# Substitutions in a nanobody against a ketosteroid isomerase-like protein

The starting design is a 119-residue nanobody that rests its three CDR loops and part of its framework against a loop-rich surface of a ketosteroid isomerase-like protein from Alphaproteobacteria.

Target sequence: MESAEKIARDYLAAVEARDLPRAKAFLAEDMVMLFPGGKRPPSLEQLVTNSKGRYQRIGKTIEGVDLCPAGDATIAYCYGTLHGVWPDGEAFDGIRFIDRFEIRDGKIQSQWVWNDSGEHRLARGGRN

Starting nanobody: EVQLVESGGGLVQPGGSLRLSCAASGRTFSTSNMGWFRQAPGQEREFVALIRLKSGRTDYSDSAKGRFTISRDNAKNTVYLQMNSLKPEDTGVYFCAAYNWAVPGEDYWGQGTQVTVSS

Numbering runs sequentially along each chain, without an antibody scheme. In CDR3, Trp101 nestles among target residues including Leu27, Met31, Met33 and Pro42. In CDR1, Asn33 hydrogen-bonds to the target's backbone, while CDR2's Asp59 forms a salt bridge with target Arg40.

All structures and binding changes here are computed predictions, not measurements. Each mutant is made from, and compared with, the best design so far, called the reference.

## 1. N33D and L50R

What happens when CDR1 takes N33D and CDR2 takes L50R?

Predicted binding is greatly reduced, and both are discarded. In the reference, binder Asn33 hydrogen-bonds to the backbone of target Asp30 and Met31, and binder Leu50 lies against target Val32. The mutant cannot be placed reliably. Either new charge might be repelled, by target Asp30 or Arg40 respectively, but their effects cannot be separated.

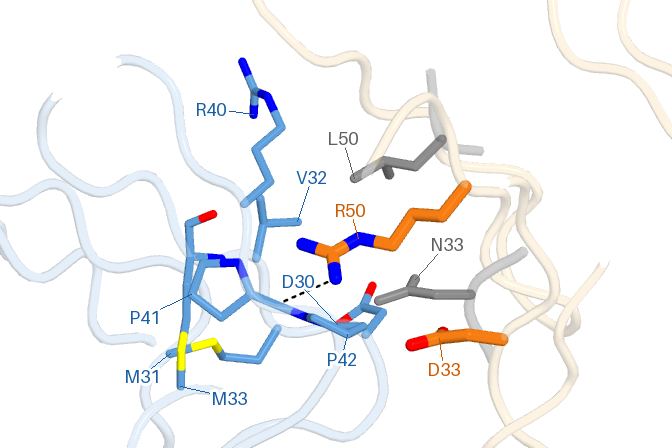
N33D and L50R, with old side chains gray, new ones orange, and target residues including Asp30, Val32 and Arg40 blue. The close-ups each come from a single predicted structure, whose polar contacts are dashed; the text goes by what most predictions agree on, which may be fewer bonds.

## 2. N33S

How does N33S fare, placing a small polar side chain in CDR1?

It underperforms badly in silico, leaving the reference unchanged. No dependable binding arrangement emerges. Serine may be too short to reproduce asparagine's hydrogen bonds to the target backbone.

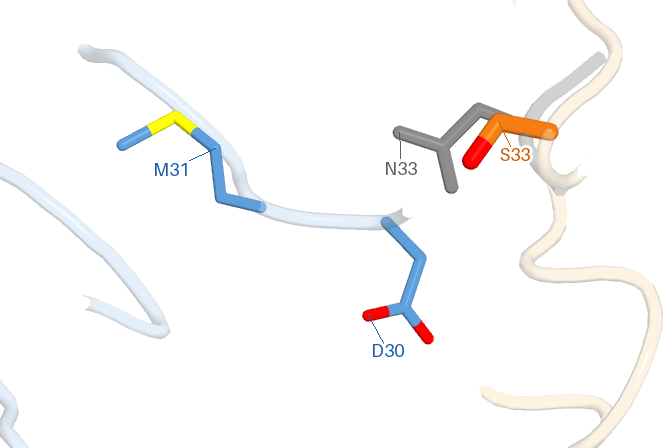
N33S beside target Asp30 and Met31.

## 3. S32R

What does S32R do, one position earlier in CDR1?

Predicted affinity is higher, and this mutant becomes the reference. Serine hydrogen-bonds to target Glu29, whereas arginine only grazes target Asp30. The benefit may be indirect: binder Thr31 now hydrogen-bonds to Glu29 and binder Arg52 forms a salt bridge with Asp30, although binder Lys54 loses its bridge to Glu29.

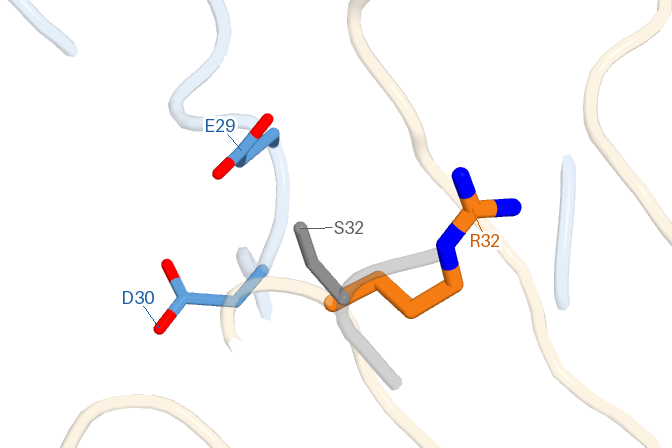
S32R with target Glu29 and Asp30.

## 4. N33L

How does a hydrophobic side chain, N33L, compare in CDR1?

The modelled interaction gets weaker, so asparagine stays. Leucine touches target Asp30 and Val32, but its side chain cannot hydrogen-bond. Binder Arg32 gains a salt bridge to target Glu29, while the recently acquired bonds from binder Thr31 and Arg52 disappear. Packing seems an incomplete replacement for asparagine's polar grip.

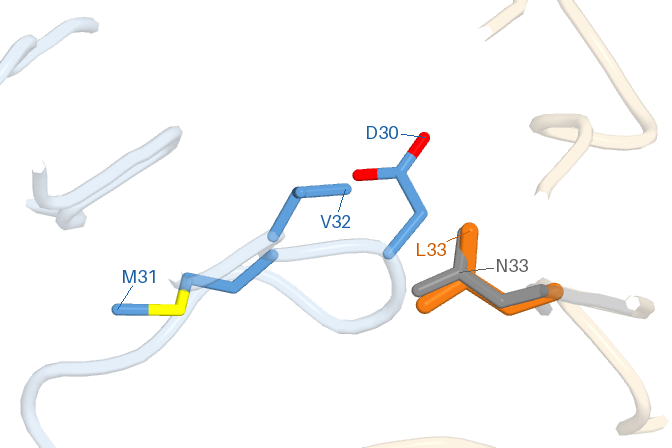
N33L against target Asp30, Met31 and Val32.

## 5. R57F and Y99F

What follows from two phenylalanines, R57F in CDR2 and Y99F in CDR3?

The pair outperforms the reference in silico and is carried forward. Binder position 57 has no persistent target contact before or after, and position 99 rests on target Pro42 with or without its hydroxyl. Binder Arg52 gains packing against target Asp30. These small differences do not clearly explain the gain or assign it to either substitution.

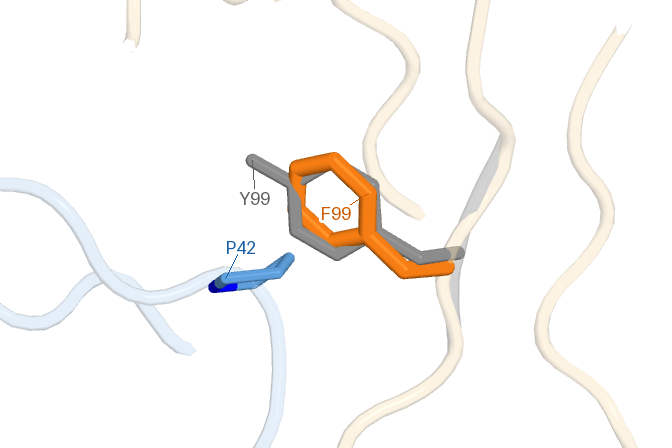
Y99F next to target Pro42.

## 6. W101Q and A102V

How does CDR3 respond to W101Q together with A102V?

Predicted affinity is lower, and neither is kept. Glutamine preserves hydrogen bonds to the target backbone but gives up tryptophan's packing against target Met33 and Pro41 through Leu44. Valine, like alanine, touches target Glu29. Losing the broad ring plausibly matters, though this pair cannot establish that.

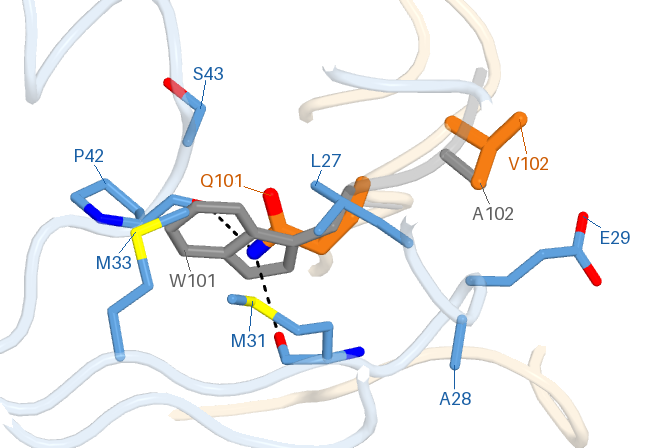
W101Q and A102V among target Leu27, Glu29, Met31, Met33 and Pro42.

## 7. A102V

What does A102V do alone?

It is predicted to be deleterious, so alanine remains. Valine adds target Leu27 to the existing Glu29 contact. Yet, as in the preceding mutant, binder Arg52, Pro104 and Trp109 lose contacts with target Gln109, Lys24 and Pro42, respectively. The branched side chain may nudge the nanobody out of position.

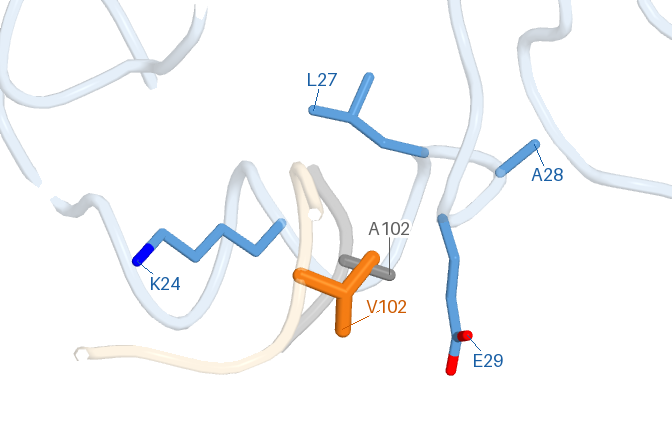
A102V near target Lys24, Leu27, Ala28 and Glu29.

## 8. D59E

Does lengthening an acidic CDR2 side chain, D59E, matter?

The modelled interaction gets much weaker, and the reference stands. Glutamate keeps the salt bridge to target Arg40 and also packs against it. However, binder Tyr60 loses its backbone hydrogen bond to Arg40, and binder Pro104 loses its packing with target Lys24. The extra methylene may preserve the charge pair at the expense of the surrounding geometry.

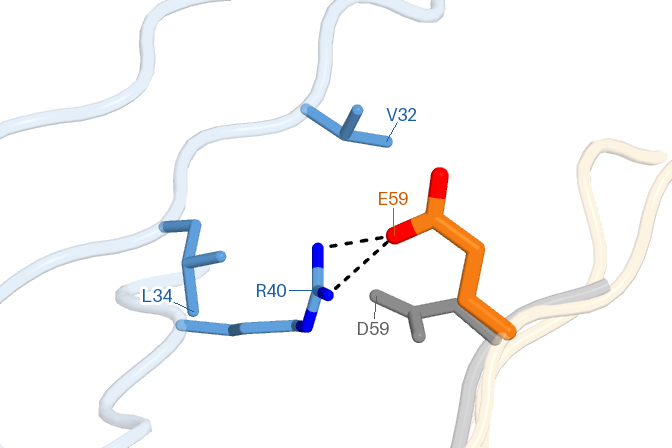
D59E with target Val32, Leu34 and Arg40.

## 9. R32F and N100F

What comes of combining R32F in CDR1 with N100F in CDR3?

Predicted affinity is far lower, and both are dropped. Binder position 32 remains marginal to the interface. Whereas binder Asn100 touches target Glu29, Phe100 reaches the patch around target Leu27, Met31, Met33 and Pro42. Binder Trp101 loses its Leu27 contact, suggesting that the rings compete, although neither substitution is tested alone.

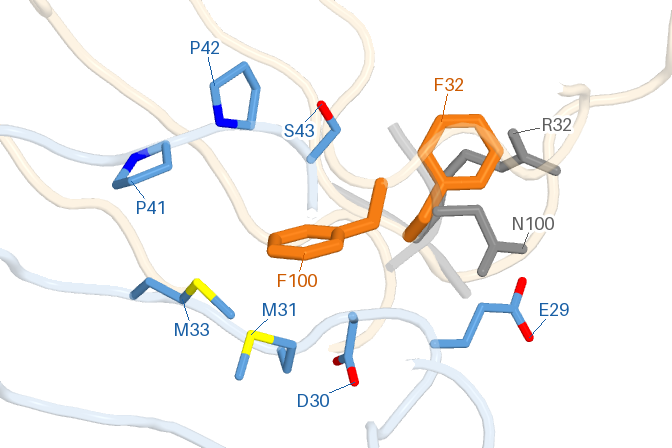
R32F and N100F with target Glu29, Asp30, Met31, Met33 and Pro42.

## 10. W101Y

How does a different aromatic ring, W101Y, perform in CDR3?

Predicted binding is reduced, so tryptophan is retained. Tyrosine covers much of the same patch but loses packing with target Pro41 and Leu44. Hydrogen bonds to target Lys24, Met31 and Pro42 also go, while one forms to the Pro41 backbone. The larger indole probably fits this hydrophobic surface more fully.

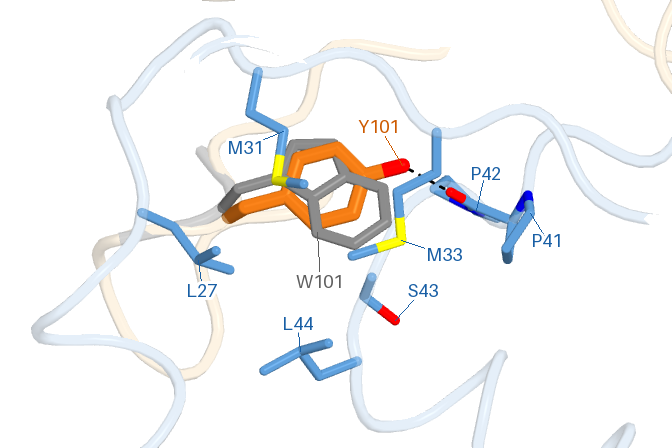
W101Y amid target Leu27, Met31, Met33 and Pro41 through Leu44.

## 11. L50R and D107P

What if L50R in CDR2 accompanies D107P in CDR3?

This mutant underperforms severely in silico and is set aside. In the reference, binder Leu50 contacts target Val32, and binder Asp107 sits near the like-charged target Glu45. The mutant's placement is too uncertain to show whether removing that repulsion helps. Both L50R mutants fare poorly, casting suspicion on arginine, but proline could also distort CDR3.

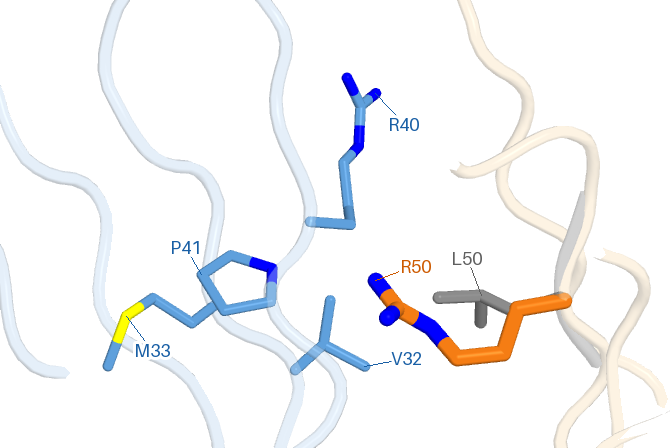
L50R laid onto the earlier design's pose, with target Val32, Met33, Arg40 and Pro41.

## 12. V103E

What is the effect of adding a negative charge to CDR3 with V103E?

Predicted binding is improved, making this the new reference. Valine only brushes target Lys24, whereas binder Glu103 and Gly105 both hydrogen-bond to it through their backbones. Binder Asn100 gains a backbone bond with target Pro42, and binder Glu106 meets target Glu45, while some contacts with target Glu29 and Asp30 vanish. The loop seems to resettle, perhaps drawn by lysine's positive charge, though no salt bridge to it appears.

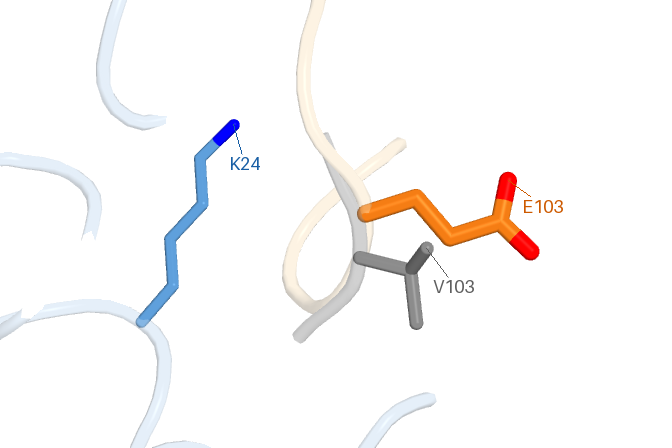
V103E beside target Lys24.

## 13. F57I and P104A

How do F57I in CDR2 and P104A in CDR3 fare together?

They are predicted to be strongly deleterious and are not adopted. Binder Phe57 skims target Val32, while isoleucine makes no lasting contact. Proline and alanine both scarcely reach target Lys24. Elsewhere, binder Asn100 and Glu103 lose their new backbone bonds, and binder Leu50 parts from target Arg40. Proline may help shape CDR3, but F57I could also be responsible.

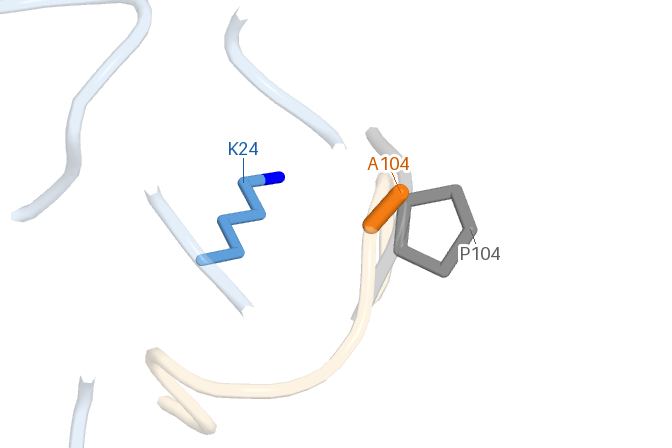
P104A near target Lys24.

## 14. N33Y and G105D

What results from N33Y in CDR1 plus G105D in CDR3?

The modelled interaction gets far weaker, and the reference holds. Both original residues supply hydrogen bonds, asparagine to the backbone of target Asp30 and Met31, and glycine to target Lys24. With no trustworthy structure for the mutant, crowding by tyrosine and loop strain from replacing glycine remain conjectures.

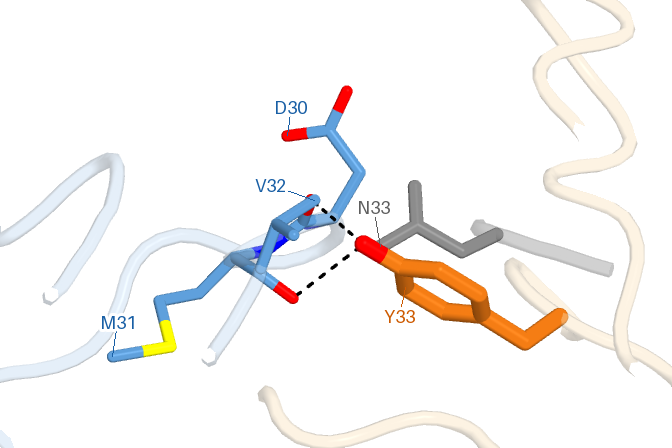
N33Y with target Asp30, Met31 and Val32.

## 15. D59E

How does CDR2's D59E behave now that the reference carries V103E?

Predicted affinity is again much lower, so aspartate stays. Its salt bridge to target Arg40 cannot be compared with glutamate's contacts, because this time the mutant has no reliable placement. A large loss in both backgrounds suggests that length matters here even when charge is preserved.

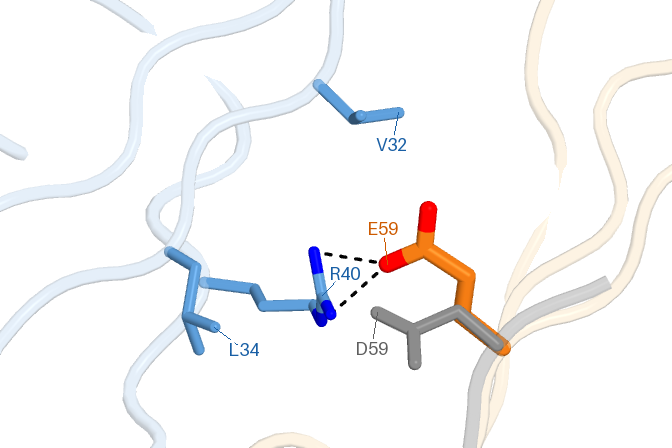
D59E alongside target Val32, Leu34 and Arg40.

## What this target wants from a binder

The best design carries S32R, R57F, Y99F and V103E. It far outperforms the starting nanobody in silico, and its interface is predicted with confidence.

Final sequence: EVQLVESGGGLVQPGGSLRLSCAASGRTFSTRNMGWFRQAPGQEREFVALIRLKSGFTDYSDSAKGRFTISRDNAKNTVYLQMNSLKPEDTGVYFCAAFNWAEPGEDYWGQGTQVTVSS

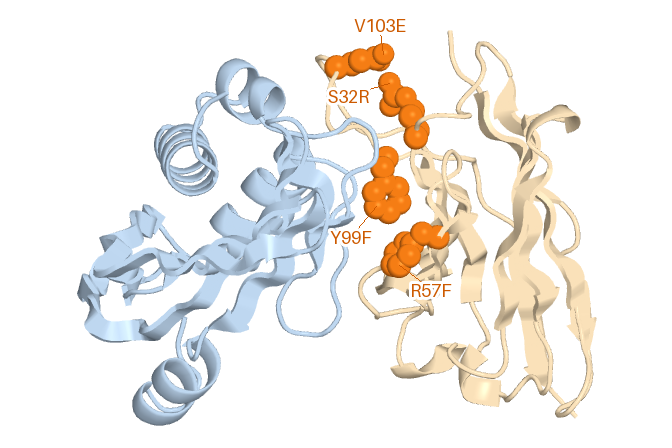
The whole final complex, with the target pale blue, the binder pale orange, and side chains that differ from the start as orange spheres.

The predictions favor three binder anchors: tryptophan at 101 for the hydrophobic patch around target Met31, Met33 and Pro42, asparagine at 33 for the backbone of target Asp30 and Met31, and the short acid aspartate at 59 for target Arg40.

Around these, they favor arginine at binder position 32, a small alanine at 102, and glutamate at 103, where the CDR3 backbone meets target Lys24. Binder Phe57 and Phe99 are supported only as a pair, and the case for keeping Leu50, Pro104, Gly105 and Asp107 also rests on double mutants.

The modelled results argue against replacing the binder's Asn33, shrinking Trp101, lengthening Asp59 or enlarging Ala102, and more tentatively against arginine at 50 or phenylalanine at 100. They favor preserving the existing hydrogen bonds and packing around the anchors over adding local contacts that disturb them.